# Designing a nanobody against a Cohnella WYL domain-containing protein

Our target is a WYL domain-containing protein from Cohnella, possibly just one domain of it: MNKIPGLDFENFIGRKVDLIYVDTRGKFSQRRVDLYAIRNGKARVFDFNKRGFRTLAIERILAIQAVKPVAVG

Our starting nanobody, numbered sequentially along the chain, is: QVQLVETGGGLVQTGGSLRLSCKASGRTSSISVMGWFRQAPGKERDFVAKIDFNLDSTTYADSVKGRFTISRDNASNMVYLLMNNLKPEDTAVYYCAAARFLPGGPSRSGDNEYWGQGTQVTVSS

Computed backbone of the complex, before any changes:
């Protein structure tokens, strides 16, 4: 298998996303972040819950989706 | 609630193969990812493999690439882990895990995860 690390996530660079992240103790969390860059197996994000920049390991991002605008019905 | 039940563990010789199965039941329609973790005695629970259902993509830990294959059956809510060329280092309790995105944005740790009870895999020399 010749999967390039982080390639699946490149379409989300520059976007606000929700992601499911697993920490080193095996605990999951859903985080809302701005995704700025992917480099060397790492993602540079701004985490809106922590109000700060963070570096996340790509292999620990279990799922990702774009944040949709709120629709007025 | 989501319930996960693992099957397929057992004792196998070095070089052998096993296939683990995980059945998800309950409120499964919004599960976004399923995967496998393992825990050896005295160690933390380590990632093995996952399928992201939104991207339809698979990811593997480096230690199992080329030997393990994760797959799913969309109709039955089953996820499988085919483990080939097993080594004594693969001995562990294997856990199926699932997660979903919660409505309303960010969540606290632990609010969106489900775990099975685990199944023992023992690889003998």
């Amino acid at each position: 298998m010749n999967k390039i690390p982080g390639l699946d996530f490149e379409n989300f660079i520059g976007r606000k996303v929700d992601l499911i992240y697993v920490d080193t103790r095996g605990k999951f969390s859903q985080r809302r972040v701005d995704l700025y860059a992917i480099r060397n197996g790492k993602a540079r994000v701004f985490d809106f819950n922590k109000r700060g920049f963070r570096t996340l390991a790509i292999e620990r991002i279990l799922a990702i989706q774009a944040v949709k605008p709120v629709a007025v019905g | 609630q989501v319930q996960l039940v693992e099957t397929g563990g057992g004792l196998v010789q070095t070089g052998g193969s096993l296939r683990l199965s995980c059945k998800a039941s309950g409120r499964t329609s919004s599960i976004s990812v399923m995967g496998w973790f393992r825990q050896a005695p005295g160690k933390e629970r380590d990632f093995v493999a996952k399928i992201d259902f939104n991207l339809d993509s698979t990811t593997y830990a480096d230690s199992v690439k080329g030997r393990f294959t994760i797959s799913r059956d969309n109709a039955s809510n089953m996820v499988y882990l085919l483990m080939n060329n097993l080594k004594p280092e693969d001995t562990a309790v294997y856990y199926c895990a699932a997660a979903r995105f919660l409505p309303g944005g960010p969540s606290r740790s632990g609010d969106n995860e489900y775990w099975g009870q685990g199944t023992q895999v023992t690889v003998s020399s």

All the structures and outcomes we discuss are computed, and none has been tested experimentally.

## 1. F101->I + E113->D

Applied to the starting design, F101->I + E113->D is predicted to disfavor binding. Both sit in the binder's CDR3. In the parent sequence, F101 lies against target strand residues D18, L19, I20, Q30, A63, I64 and Q65, while E113 touches the target's F28 and hydrogen-bonds to its backbone. The variant has no reliable placement, and we cannot say which swap is responsible.

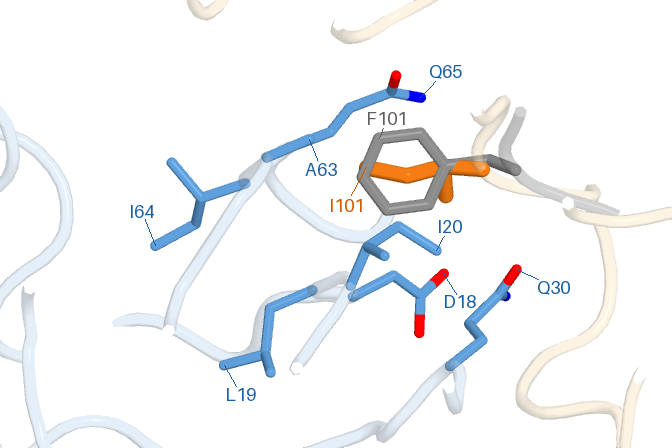
F101->I near target D18, I20, Q30 and A63, with the old side chain gray, the new one orange and the target blue. Only one of the repeated predictions is pictured each time, with dashes for its possible hydrogen bonds; the discussion ignores those that don't recur across predictions.

## 2. A99->Y + S107->N

Once A99->Y + S107->N is introduced, the nanobody is predicted to become a much weaker binder. In CDR3, little A99 nestles against the target's I20 and F28, and S107 hydrogen-bonds to the backbone of target Q30. Tyrosine may simply be too big, but with paired swaps and an uncertain complex, that remains a guess.

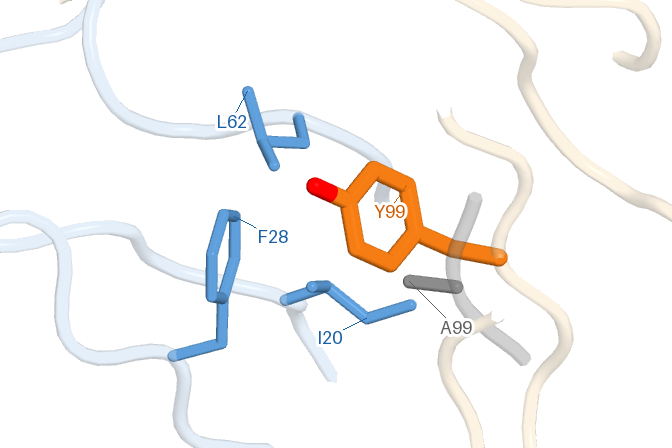
A99->Y beside target I20, F28 and L62.

## 3. V33->N

The V33->N variant is expected to lose much of its affinity. V33, in CDR1, rests on the target's L62 and A63, and with asparagine no convincing arrangement emerges. A polar amide is probably a poor partner for these nonpolar side chains.

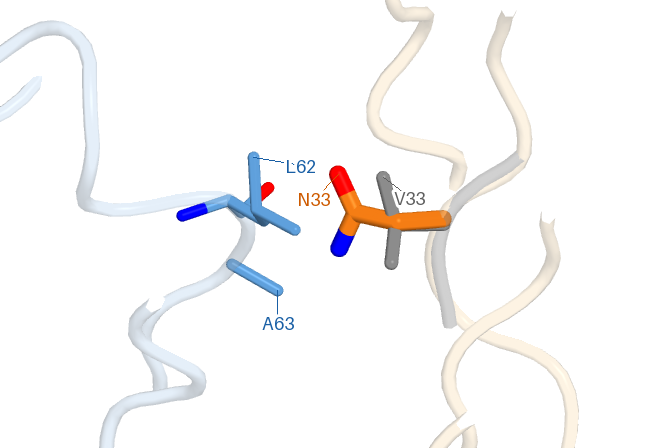
V33->N, overlaid on the parent's pose, beside target L62 and A63.

## 4. L55->A + F101->W

Applied to the parent sequence, L55->A + F101->W disfavors predicted binding. L55, in CDR2, meets a hydrophobic patch formed by the target's F9, F12 and I64. Alanine gives up reach there, while tryptophan asks for more room at binder position 101. Either could explain why this variant finds no dependable fit.

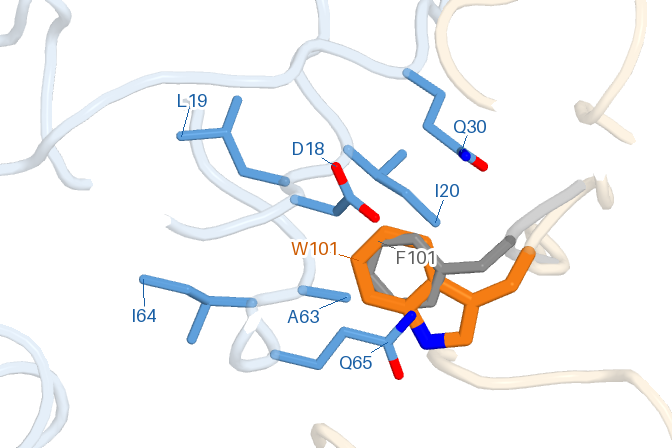
F101->W among target D18, I20, Q30 and Q65.

## 5. K50->T

With K50->T, we get a far weaker binder in the prediction. This CDR2 lysine does double duty, lying against the target's L62 and donating a hydrogen bond to its backbone. The variant's placement is unresolved, but threonine is presumably too short for those jobs.

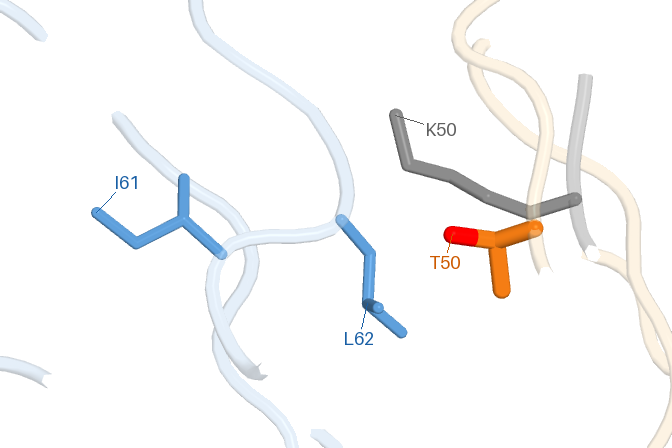
K50->T near target I61 and L62.

## 6. S107->H + N112->R

The S107->H + N112->R variant is expected to keep roughly the parent's affinity. In CDR3, H107 gives up serine's hydrogen bonds to the target's Q30, while R112 leans on Q30, which asparagine only brushed. Binder G110 and E113 also lose their bonds to the target's F28 backbone. Perhaps the new packing compensates, or those bonds contribute little. We keep the parent sequence.

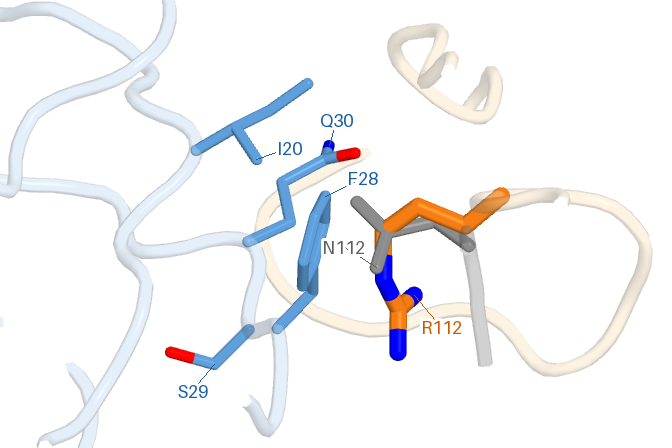
N112->R near target I20, F28, S29 and Q30.

## 7. F101->D

Applied to the parent sequence, F101->D strongly disfavors binding in the model. Here the phenylalanine changes alone, and no credible complex forms. Aspartate removes the ring and would put negative charge near the target's acidic D18 and nonpolar I20, a likely mismatch with both.

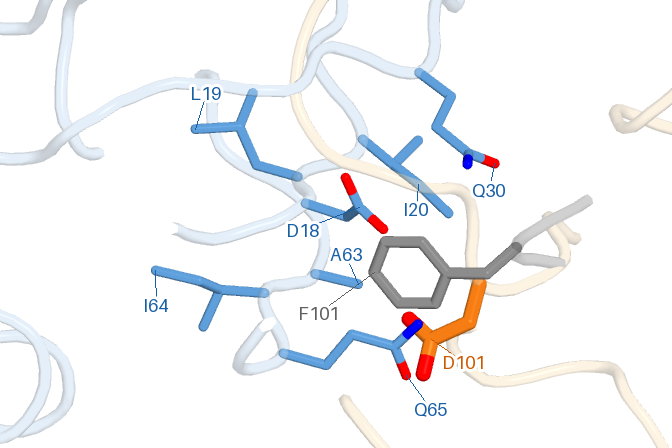
F101->D, overlaid on the parent's pose, near target D18, I20 and A63.

## 8. S109->T

Once S109->T is introduced, predicted binding is neither noticeably tighter nor weaker. The CDR3 serine hydrogen-bonds to the target's F28 backbone, whereas threonine just grazes F28 and S29. That bond appears dispensable, and the parent sequence stays.

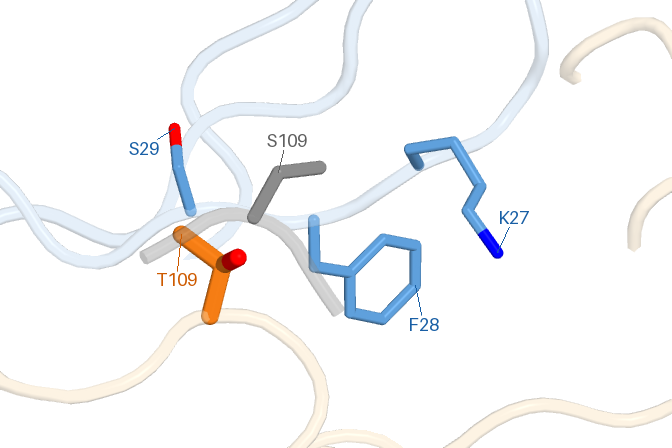
S109->T beside target K27, F28 and S29.

## 9. I31->L + D111->E

The I31->L + D111->E variant is predicted to gain affinity, and it becomes our parent sequence. Yet neither position, in CDR1 and CDR3 respectively, keeps steady contact with the target before or after.

What changes is how CDR3 holds the target's Q30. Binder N112 now hydrogen-bonds to it, and P106 packs there, leaving target R32. Binder G105 and S107 each give up a backbone bond to Q30. The benefit may be indirect, through loop shape, and we cannot credit either swap alone.

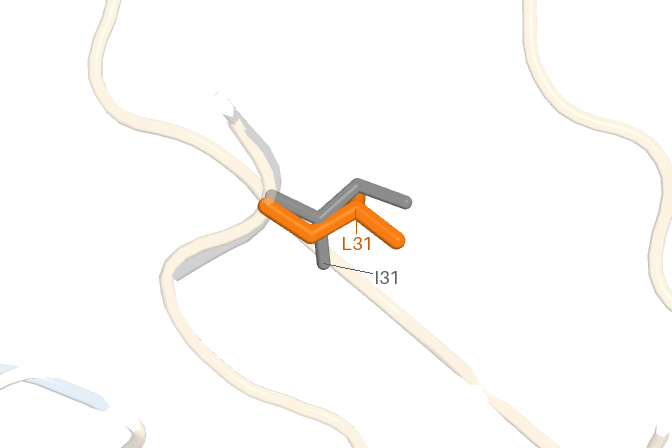
I31->L, with no target residue near enough to show.

## 10. V33->S + S109->G

Applied to the new parent sequence, V33->S + S109->G is computed to disfavor binding. S33 trades valine's packing on target L62 and A63 for a hydrogen bond to the L62 backbone, and G109 loses a faint touch on target K27.

Elsewhere, binder E44 reaches target T24 and binder W115 bonds to target G26, while the binder's F37, F47 and D52 let go of the target's F28, L62 and A63, respectively. Alongside step 3, this suggests position 33 prefers a nonpolar side chain, although the glycine may contribute.

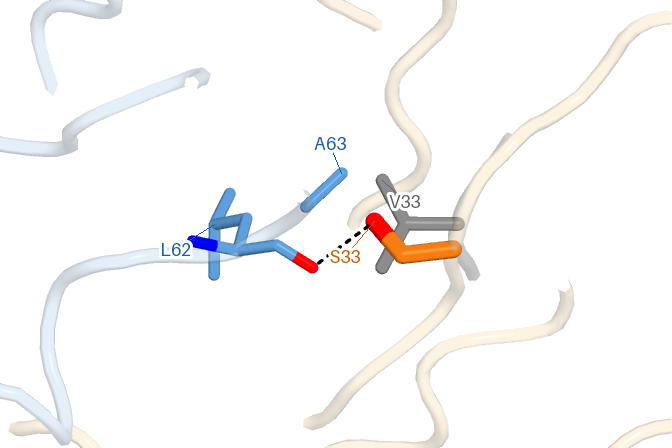
V33->S beside target L62 and A63.

## 11. D52->P + S57->V

Once D52->P + S57->V enters CDR2, the nanobody becomes a weaker binder by prediction. D52 touches the target's A63 and hydrogen-bonds to its I64 backbone, but proline merely skims target L62. V57 presses on the target's D8, and binder D56 and K50 add contacts with target D8 and I61. These gains apparently fall short, perhaps because proline cannot replace the polar bond and also constrains the loop.

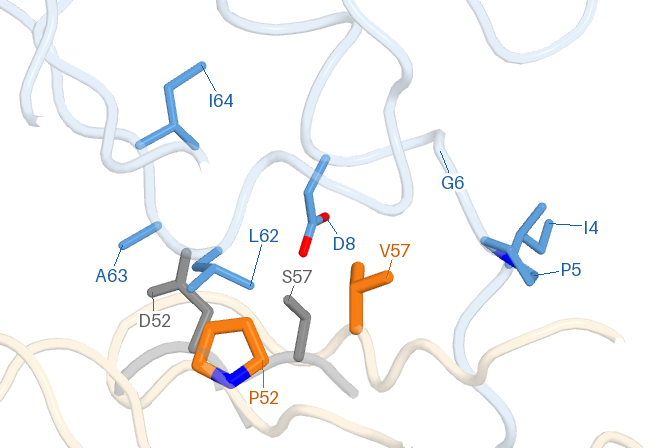
D52->P + S57->V near target D8, L62, A63 and I64.

## 12. L55->T + F101->Y

The L55->T + F101->Y variant is expected to lose affinity. Of leucine's current target partners, D8, F12 and I64, threonine retains only F12. Y101 keeps most of the ring's packing and adds hydrogen bonds to the target backbone at D18, I64 and Q65, while binder P106 and N112 lose their hold on target Q30. So extra hydrogen bonds guarantee nothing, though the cost could come from either swap.

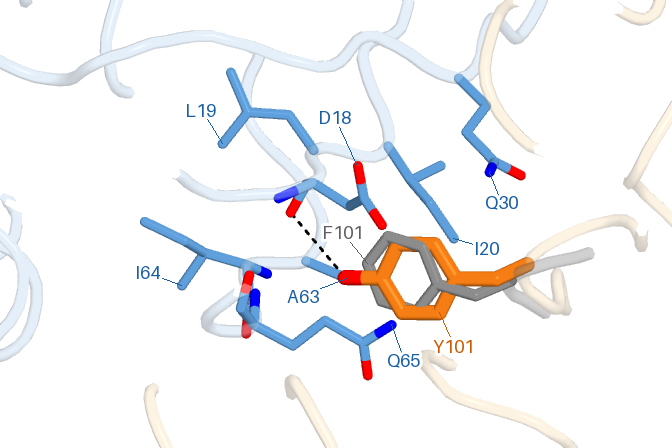
F101->Y among target D18, I20, I64 and Q65.

## 13. L55->E

Applied to the parent sequence, L55->E disfavors modelled binding. Like threonine, glutamate holds only the target's F12, and it brings negative charge toward target D8. CDR3 also rearranges: G105 and G110 regain backbone bonds to the target, but P106 and N112 release target Q30. With position 55 now changed alone, we can infer that this patch prefers leucine's hydrophobic bulk.

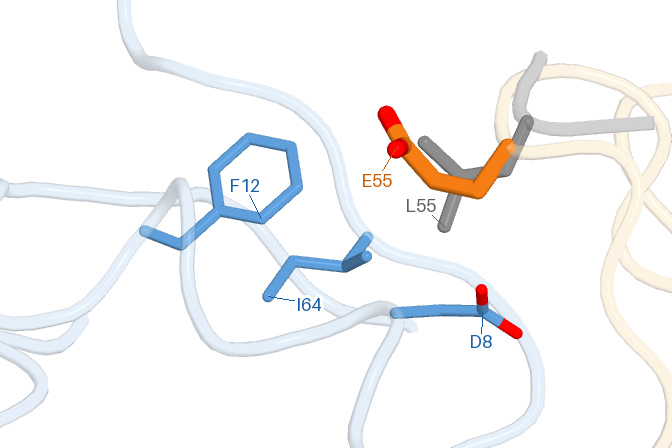
L55->E near target D8, F12 and I64.

## 14. R100->G + G105->D

With R100->G + G105->D, the predicted binder is much weaker. Both CDR3 residues only skirt the target, R100 at I20 and Q30 and G105 at Q30, so their contacts hardly explain why the complex becomes uncertain. Adding one glycine and removing another may disturb the loop's shape.

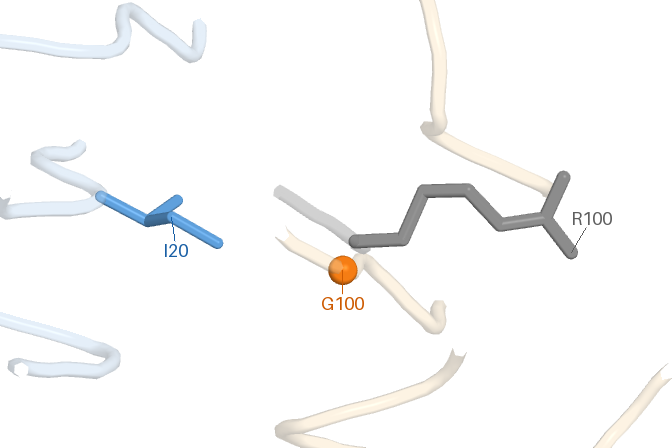
R100->G near target I20.

## 15. S32->D + R100->G

The S32->D + R100->G variant is computed to lose affinity. Position 32, in CDR1, still grazes target A63, and position 100 still grazes target I20 and Q30. Once more, binder P106 and N112 release Q30, while G105 and S107 bond to it instead. An indirect effect on CDR3 is plausible, but we never see R100->G on its own.

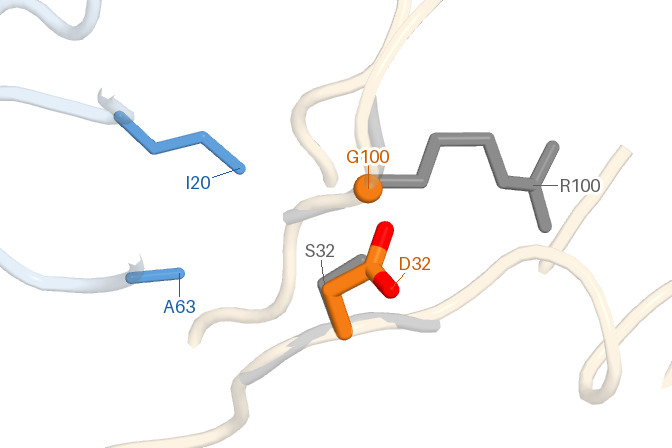
S32->D + R100->G near target I20 and A63.

## 16. F101->L + E113->L

Applied to the parent sequence, F101->L + E113->L is predicted to disfavor binding strongly, leaving no trustworthy pose. Leucine is hydrophobic but lacks the flat ring that spreads over target I20, Q30 and A63. At binder position 113, its side chain cannot hydrogen-bond to the target's F28. As in step 1, the two effects are entangled.

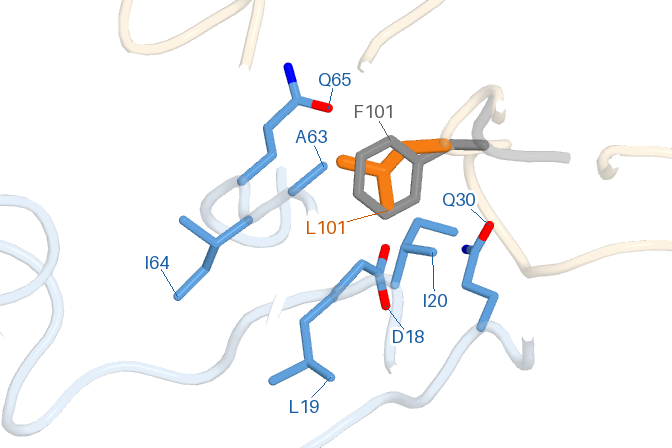
F101->L among target D18, I20, Q30 and A63.

## 17. F101->H

Once F101->H is introduced, we expect a far weaker binder. Histidine keeps a flat ring, but a smaller and more polar one, and the variant has no secure position on the target. Aromaticity alone seems insufficient for the surface around target I20 and A63.

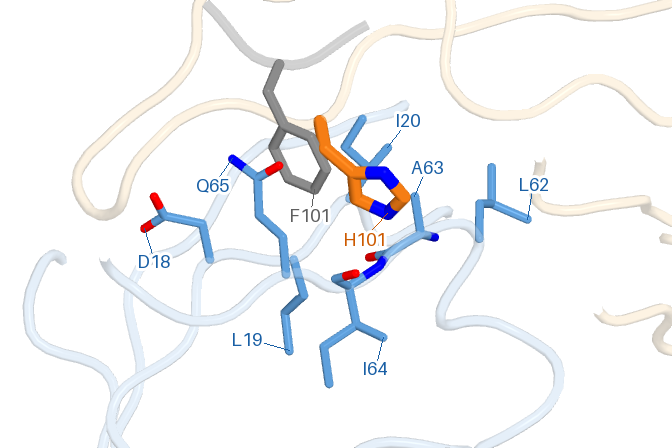
F101->H, overlaid on the parent's pose, near target I20, A63 and Q65.

## 18. E113->G

The E113->G variant is predicted to gain a great deal of affinity, and it becomes the parent sequence. Glycine gives up glutamate's packing and hydrogen bond at the target's F28, and the whole binder shifts. Framework E44 meets target T24, framework R45 makes a backbone hydrogen bond to target R60, and binder N112 adds a bond to the target's Q30 backbone. The binder's F37, F47 and D52 part from the target's F28, L62 and A63.

Removing the side chain may let the nanobody settle into a better fit. Several of these changes also accompany the loss in step 10, which makes the new R60 and Q30 bonds the likelier contributors.

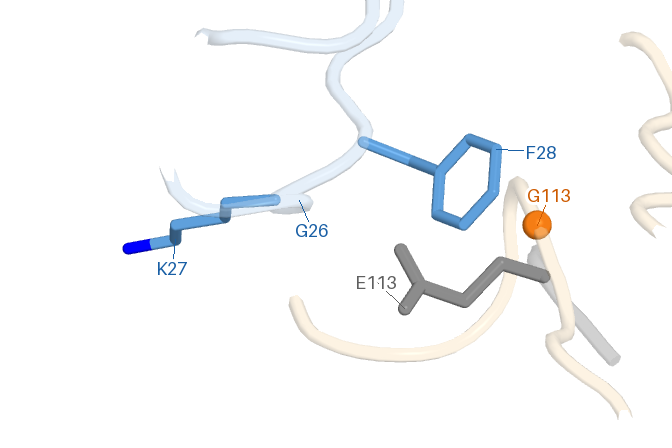
E113->G beside target G26, K27 and F28.

## 19. T59->S

Applied to the parent sequence, T59->S is essentially binding-neutral in the prediction. Neither side chain at this CDR2 position contacts the target steadily, so losing a methyl group probably matters little. We keep threonine.

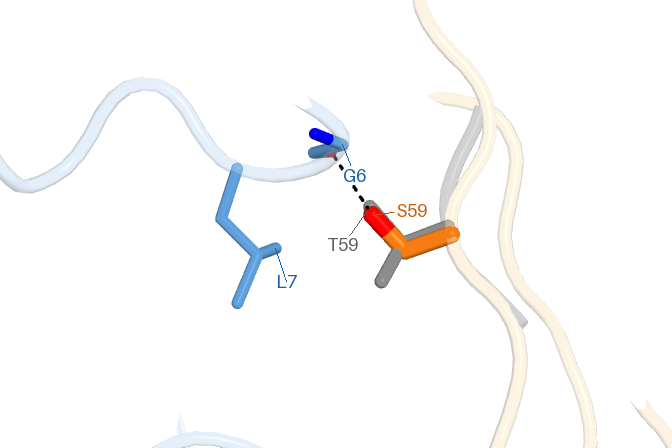
T59->S near target G6 and L7.

## What this target wants

Our best design carries I31->L + D111->E + E113->G. It is predicted to bind far better than the start, with moderate confidence in the modelled interface.

Here is its sequence: QVQLVETGGGLVQTGGSLRLSCKASGRTSSLSVMGWFRQAPGKERDFVAKIDFNLDSTTYADSVKGRFTISRDNASNMVYLLMNNLKPEDTAVYYCAAARFLPGGPSRSGENGYWGQGTQVTVSS

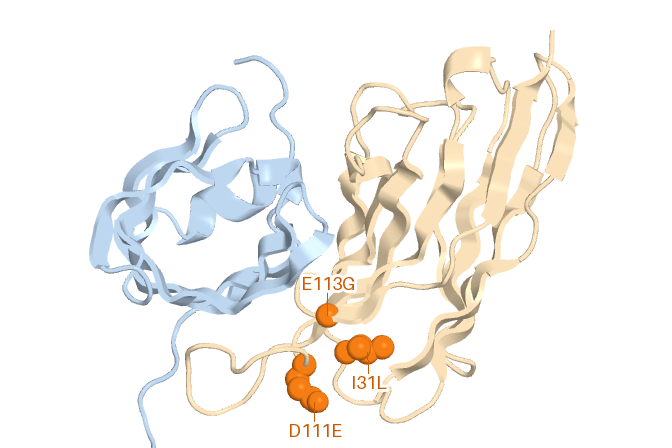
The final complex, with the target pale blue, the binder pale orange and the changed side chains as orange spheres.

The predictions favor hydrophobic cover for the target's strands. That means phenylalanine at binder position 101, over target I20, Q30 and A63, and valine at 33, against target L62 and A63. They also favor a long lysine at 50 to reach the target's I61 and L62 backbone, and leucine at 55, although its contacts come from the earlier poses. Small A99 seems worth keeping, on evidence from a paired swap.

Around that core, the favored design has glycine at 113, with N112 and the CDR3 backbone hydrogen-bonding to target Q30. The framework joins in: binder F37 and W115 cover target V22, and binder D46 forms a salt bridge with target R60.

The predictions argue against polar or charged replacements at binder positions 33, 55 and 101, and against shortening K50 to threonine. Modest changes at 59 and 109 appear tolerated. And an added hydrogen bond is no assurance of better predicted binding, since the largest gain here comes from taking a bonded side chain away.